# Refining a nanobody against a polyhydroxyalkanoic acid system family protein

The target is a polyhydroxyalkanoic acid system family protein from Burkholderiales; the sequence used may be one domain of it. The binder is a nanobody, numbered sequentially along its chain.

Target sequence: MPVLHIRRSHALGLDRARELAARWTAEAEARFGMRCSPQPGEGADIVRFQRSGVQGELRVAADCFSLEARLGLVLGAFAPRIQAEIEANLDQLLAGEAGLPPATP

Starting nanobody: EVKLVESGGGLVQPGGSLRLSCAASGSGSFKFIMGWYRQTPGKQRDLVADITIFGDTNYGDSVKGRFTISRDNTKNTVYLQMNSLKPEDTAVYYCYGRRVMSPDYWGQGTQVTVSS

This is the structural model for those sequences.
């Protein structure tokens, strides 16, 4: 069973990182049929996600995102392409934030 | 670069059928959502259908029950089977792909004309 491990450092701070994670999980629920279970923490949040064929978690911290996903047999055949697409998406999102000051409420 | 190549458009009589294909190639071409929009002259682009890598589908109201979208992840290709075509389905059909929370990637479009 393939497992994806994706980690990216950032300097967004926790509030901005939570905002991005919330938008990601909202689309995952709305468009991809995921059930997302956020578990806020003091220094980092864990968002568990699952649907038929996929389960995993997203760790949301002030200085990084860490994603771990387990793929069922059907999607596992495409694991390298799925990982590359998630990495490109995350890099694009973080690059869009790079020209802005750290988030201030 | 990502390249979307549409095929299968053309002229068809009312009540007829067409099957559109869109093949994606190039680095980063495996998109989580792929699908079709259409545009008639003087109007905005309208969603026709899209499909996720999981097979979940979304259809525009005017095409539900007549059009079927499908996807072959091995070939990185999306298909649109269009049945019971009507003159109001006449449009340029654009293939698109997207990541989560990212800009869409568009093909050049293929003309579908439904006329007697």

The structures here are computed, and so is every change in binding; nothing was measured.

The site on the target is mostly helical. Its greasy side chains include L20, W24, F32, L75, F78, I82, I86 and L93, and charged residues sit among them: R23, E27, R31, R81 and E85. Strand residues M34, R51 and V54 lie at one side. In the starting model, the nanobody's CDR1 places F32 against target F32, I82, E85 and I86, while K31 pairs with target E85. In CDR2, F54 sits among target F32, M34, R51, V54 and L75, D50 pairs with R31, and D56 pairs with R51. In CDR3, R98 pairs with E27, R99 pairs with E85, and V100 and M101 add further contacts. Each candidate below changes the best design so far, and its mutations are kept only if it ranks higher.

1. The first candidate combines two mutations, N58→R in CDR2 and R98→K in CDR3. It is a better predicted binder than the starting design, and both mutations are carried forward. N58 had no steady partner on the target; R58 now lies along target R31, although the two carry like charges. At position 98 the salt bridge to target E27 is lost, and K98 keeps only a marginal contact there. Small gains appear elsewhere, including I53 against target L75 and a hydrogen bond from S102 to target N89. The contacts do not show which mutation helps.

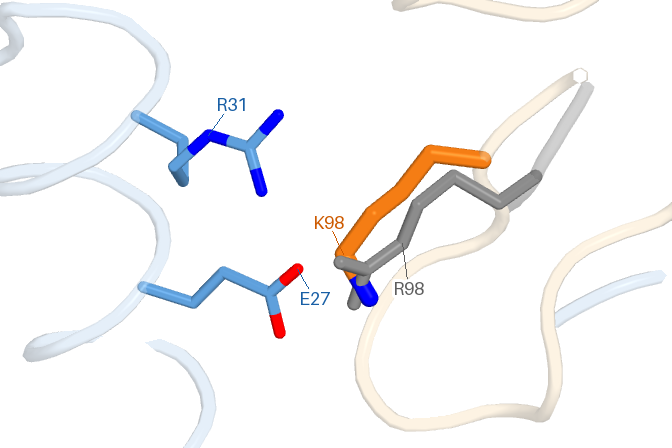
The R98→K mutation near target residues E27 and R31, with the old side chain in gray, the new one in orange and the target's residues in blue. In every panel, a dashed line is a polar contact in that particular model; some don't hold up in repeat predictions, and the text doesn't count them.

2. The next candidate carries F54→N, in CDR2. The modelled interaction gets much weaker, so F54 stays. In the best design so far, F54 fills a pocket-like cluster of target F32, M34, R51, V54 and L75. With N54 the model no longer settles on a reliable placement, so no new contacts can be read. A likely reason is that a small polar side chain cannot replace a large aromatic one among these mainly greasy neighbours.

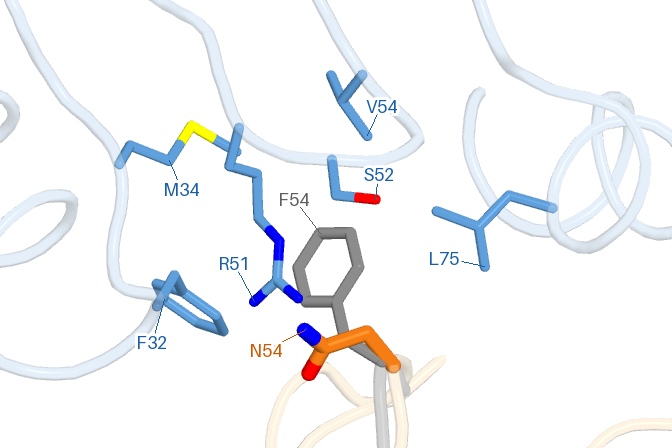
The F54→N mutation, laid onto the earlier design's pose, near target residues F32, M34, R51, S52, V54 and L75.

3. This candidate pairs F32→Y in CDR1 with R99→N in CDR3. It is inferior by the score, and neither mutation is kept. Y32 still touches target F32 and E85 and gains hydrogen bonds to the backbone of I82 and I86. N99 keeps a hydrogen bond to E85 but gives up the salt bridge to it, along with the contacts to A88, N89 and Q92. The neighbouring K31 also loses its pairing with E85. The loss of charge pairing around E85 probably contributes, but the two mutations cannot be separated.

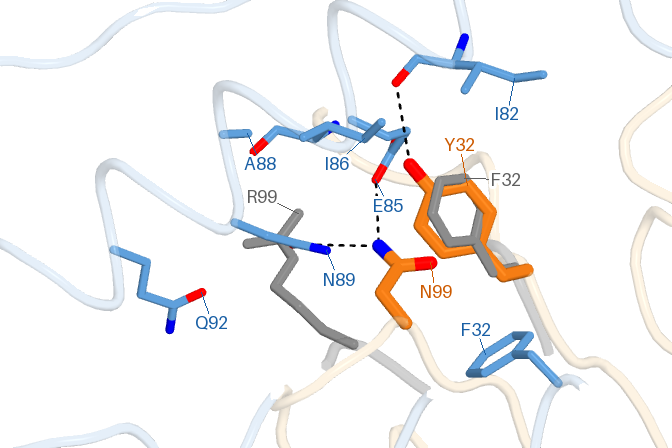
The F32→Y and R99→N mutations near target residues F32, I82, E85, I86, A88, N89 and Q92.

4. F30→W, in CDR1, is tried alone and gives a poorer predicted binder; F30 remains. The larger aromatic ring rests on the same target residues as before, F78, R81 and I82. The one recorded loss is elsewhere, where I53 leaves target L75. The extra bulk may disturb the neighbouring fit, though the contacts at position 30 itself do not explain the drop.

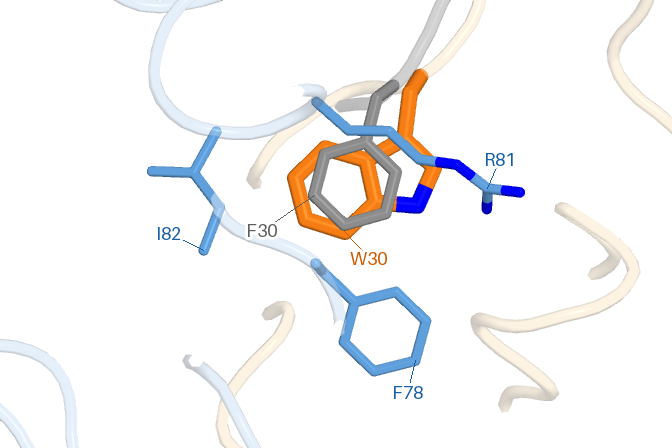
The F30→W mutation near target residues F78, R81 and I82.

5. With R99→K, in CDR3, the modelled interaction gets weaker, and the arginine is retained. R99 had a salt bridge to target E85, contacts with A88 and N89, and a hydrogen bond to Q92. K99 preserves the salt bridge and the contact with N89 but loses A88 and Q92, and V100 no longer touches E27. Both side chains are positively charged, so charge alone does not seem to account for what arginine does here.

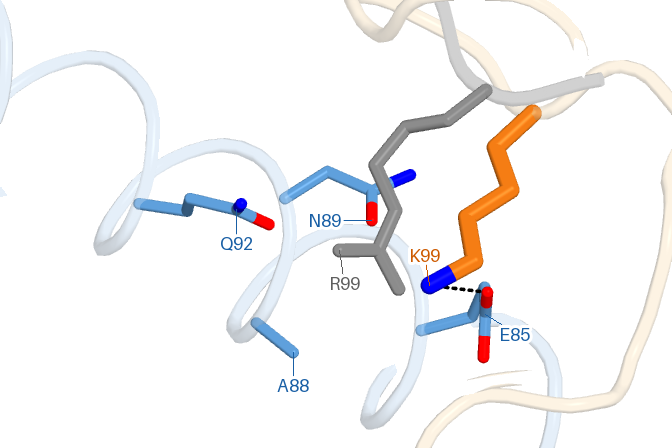
The R99→K mutation near target residues E85, A88, N89 and Q92.

6. A tryptophan at the same position, R99→W, is also inferior by the score to the best design so far, which stays unchanged. W99 lies against target E85, I86 and N89, but the salt bridge to E85 and the hydrogen bond to Q92 disappear. Hydrogen bonds to N89 from S102 and from the backbone of V100 are lost as well. An uncharged aromatic ring cannot replace the charge pairing with E85, which is one plausible cause.

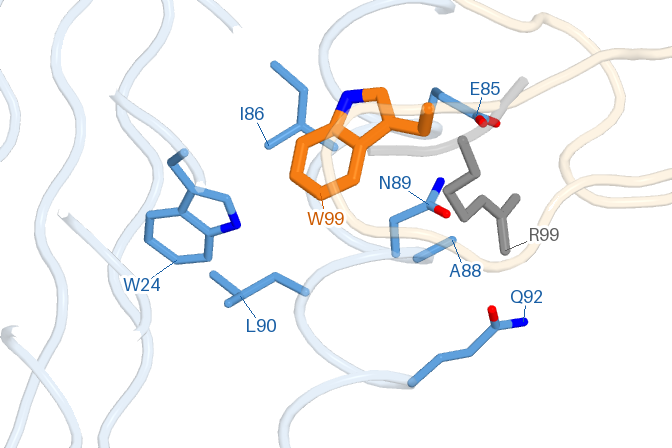
The R99→W mutation near target residues W24, E85, I86, A88, N89, L90 and Q92.

7. T52→N in CDR2 and Y96→Q in CDR3 arrive together. The pair makes a better predicted binder, and both mutations join the best design so far. T52 had only a slight contact with target R31; N52 forms a hydrogen bond to the backbone of R31 and also touches target F32. Position 96 has no steady target contact before or after. Some CDR3 contacts are given up, including those of V100 with E27 and N89. The new polar contact at position 52 is a reasonable explanation, but Y96→Q was never tested apart from it.

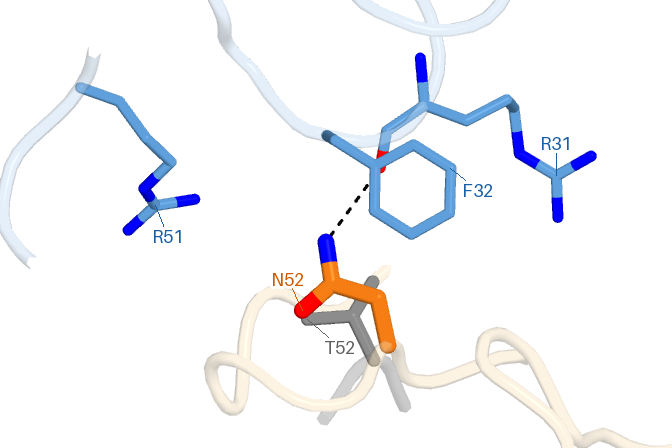
The T52→N mutation near target residues R31, F32 and R51.

8. D56→G, in CDR2, leaves a poorer predicted binder, so the aspartate is kept. D56 forms a salt bridge with target R51, and G56 makes no steady contact at all. Glycine has no side chain to carry a charge, so the loss of this pairing is the likely reason.

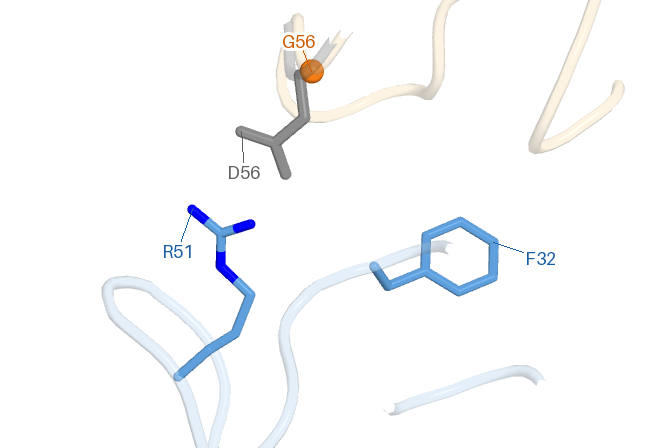
The D56→G mutation near target residues F32 and R51.

9. In K98→R, lysine in CDR3 returns to the arginine of the starting design. The score hardly moves, and K98 is retained. K98 lies against target R31, a residue of like charge. R98 regains the salt bridge to E27 but remains close to R31, and V100 recovers its contacts with E27 and N89. The attraction to E27 may be offset by the repulsion from R31, which would fit the lack of net change.

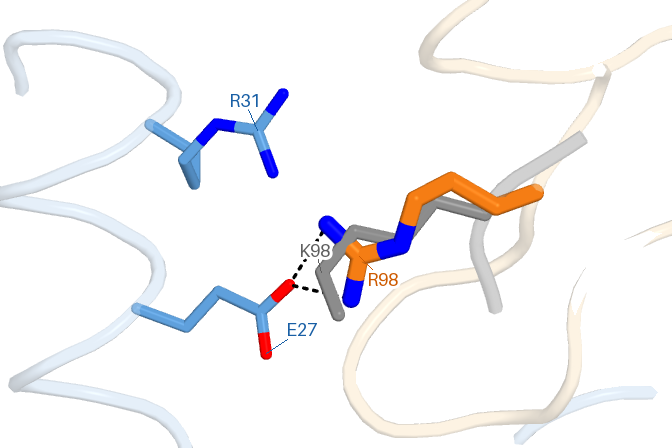
The K98→R mutation near target residues E27 and R31.

10. This candidate changes two neighbours in CDR1, K31→H and F32→I. The modelled interaction becomes far weaker, and both original residues stay. K31 had a salt bridge with target E85, whereas H31 has no steady contact. F32 touched target F32, I82, E85 and I86, whereas I32 keeps only target F32. Losing a charge pair and an aromatic contact surface together plausibly explains a large drop, without showing how much each matters.

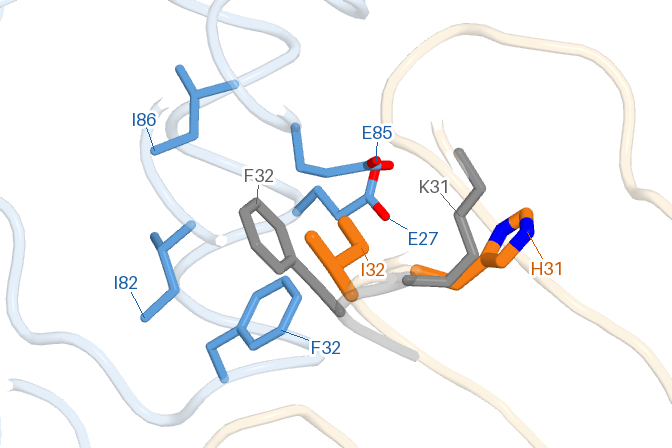
The K31→H and F32→I mutations near target residues E27, F32, I82, E85 and I86.

11. F54→W, in CDR2, keeps an aromatic residue but enlarges it, and ranks below the best design so far; F54 remains. W54 touches the same five target residues, F32, M34, R51, V54 and L75. Nearby, N52 loses its contact with target F32, while I53 gains I82 and V100 gains E27. The larger ring may fit less comfortably, although the contact list does not settle the matter.

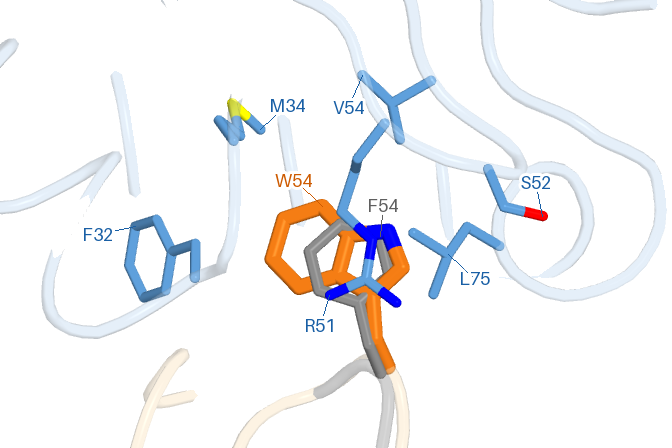
The F54→W mutation near target residues F32, M34, R51, S52, V54 and L75.

12. R99→K is tried again, now in the design that carries N52 and Q96. This time the prediction is about level with the best design so far, and the arginine is kept. In this model R99 forms hydrogen bonds to target N89 and Q92 rather than a salt bridge to E85, and K99 keeps only the one to Q92. With the E85 pairing already absent, the exchange has less to lose, which may be why the earlier penalty does not recur.

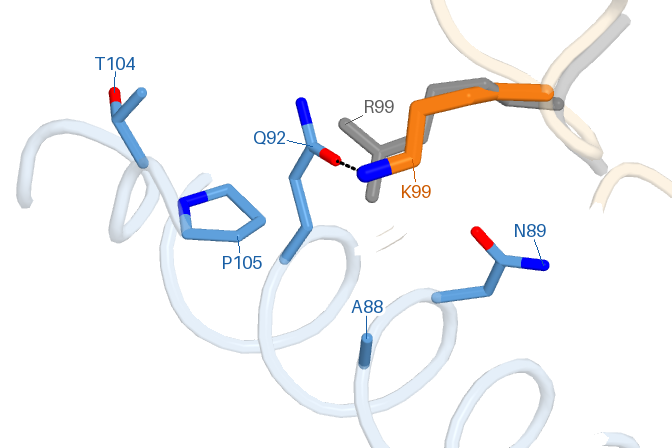
The R99→K mutation near target residues A88, N89, Q92, T104 and P105.

13. Y105→H, in CDR3, brings no clear change, and Y105 stays. Neither side chain has a steady contact with the target. V100 and the backbone of M101 gain contacts with E27, yet the score does not register a benefit. A position this detached from the target would be expected to matter little.

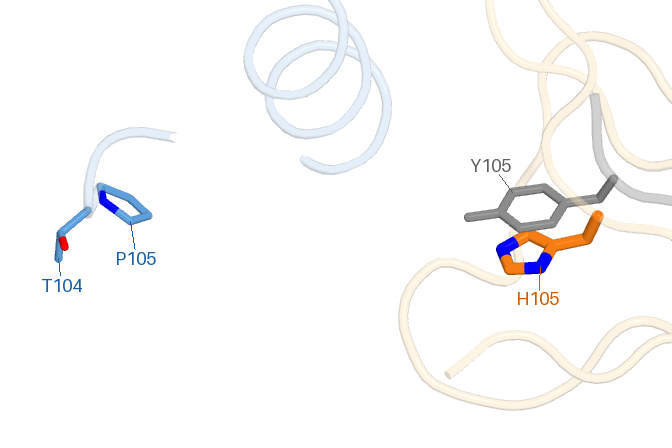
The Y105→H mutation near target residues T104 and P105.

14. For S102→L, in CDR3, the modelled interaction gets stronger, and L102 is carried forward. S102 only grazed target N89, while L102 lies against N89, Q92 and L93. A larger, greasy side chain can cover more of this surface and suits L93 in particular, a likely source of the gain.

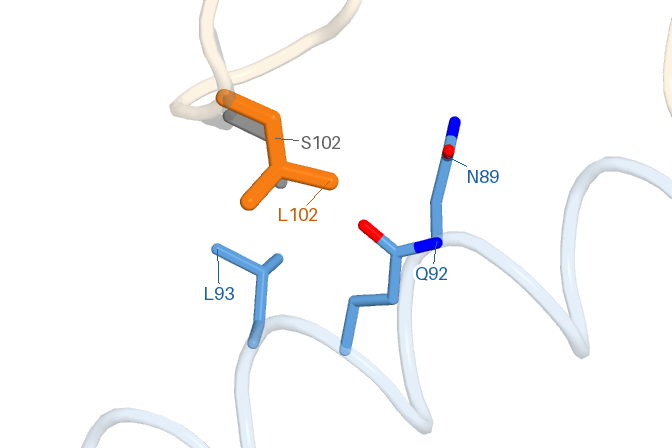
The S102→L mutation near target residues N89, Q92 and L93.

15. N52→I in CDR2 is combined with L102→T in CDR3. The result is a far poorer predicted binder, and both N52 and L102 are kept. I52 still touches target F32 but loses the hydrogen bond to the backbone of R31. T102 retains Q92 and L93 but loses N89. R99 meanwhile regains its salt bridge with E85, which does not rescue the design. Isoleucine cannot make the side-chain hydrogen bond that asparagine made, a probable part of the loss, though the two mutations were not separated.

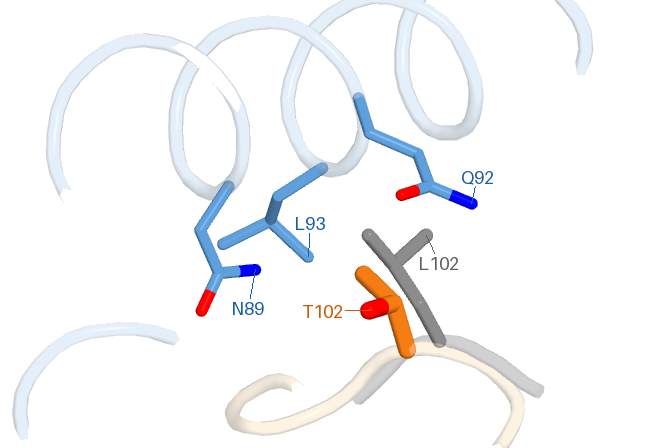
The L102→T mutation near target residues N89, Q92 and L93.

16. R99→H, in CDR3, is much inferior by the score, so R99 is retained. R99 had a hydrogen bond to target Q92; H99 instead forms hydrogen bonds to E85 and N89 and touches N89. K31 loses its packing against E85, while V100 gains E27. The new contacts look favorable on paper and do not explain so large a drop.

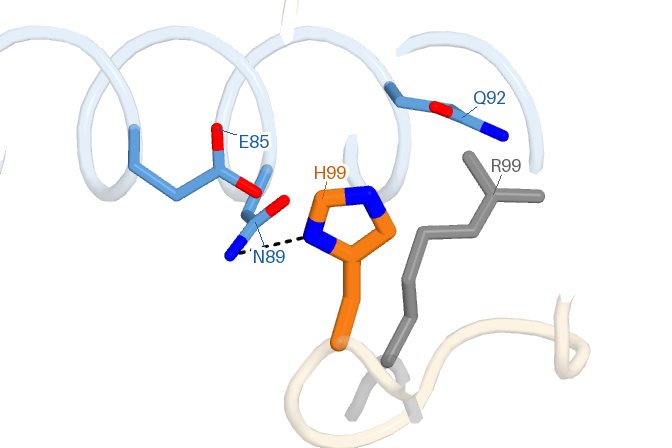
The R99→H mutation near target residues E85, N89 and Q92.

The overall best is therefore the candidate that introduced L102. It carries N58→R, R98→K, T52→N, Y96→Q and S102→L, and is a far better predicted binder than the starting design.

Best design: EVKLVESGGGLVQPGGSLRLSCAASGSGSFKFIMGWYRQTPGKQRDLVADINIFGDTRYGDSVKGRFTISRDNTKNTVYLQMNSLKPEDTAVYYCQGKRVMLPDYWGQGTQVTVSS

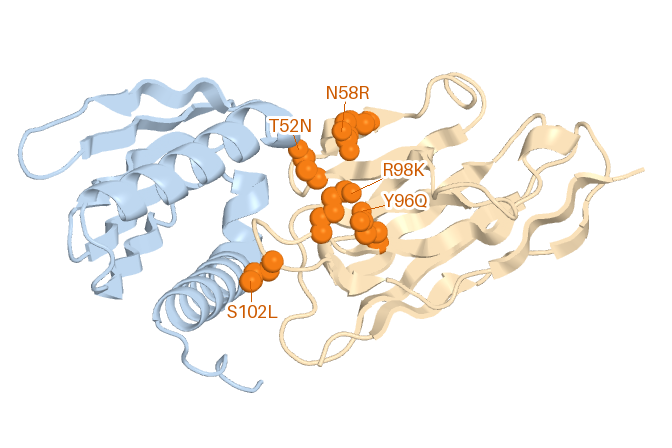
The whole complex, with the target in pale blue, the nanobody in pale orange and the side chains that differ from the start shown as orange spheres.

What the predictions favor is a greasy core framed by a few well-placed polar and charged contacts. Position 54 wants phenylalanine among target F32, M34, R51, V54 and L75: asparagine is much worse there, and the larger tryptophan is also worse. Phenylalanine is likewise preferred to tryptophan at position 30, against F78, R81 and I82. Phenylalanine at 32 and lysine at 31, facing I82, E85 and I86, are best left alone, although their replacements were tested only in company.

Around this core, position 56 needs an acidic side chain for target R51. Position 52 appears to suit a polar side chain that can reach the backbone of R31, and position 102 favors a greasy one against N89, Q92 and L93; the evidence for asparagine at 52 comes from paired mutations. Arginine remains the safest choice at 99. Lysine matches it in one background but not in another, and asparagine (tested alongside another mutation), tryptophan and histidine all rank lower. At 98, lysine and arginine are nearly interchangeable in the one direct comparison. Arginine at 58 came in with a second mutation and makes no steady contact in the best model, so its value is unsettled.

The changes to avoid are those that put a small polar residue into the greasy cluster, remove the charge facing R51, or enlarge an aromatic residue that already fits.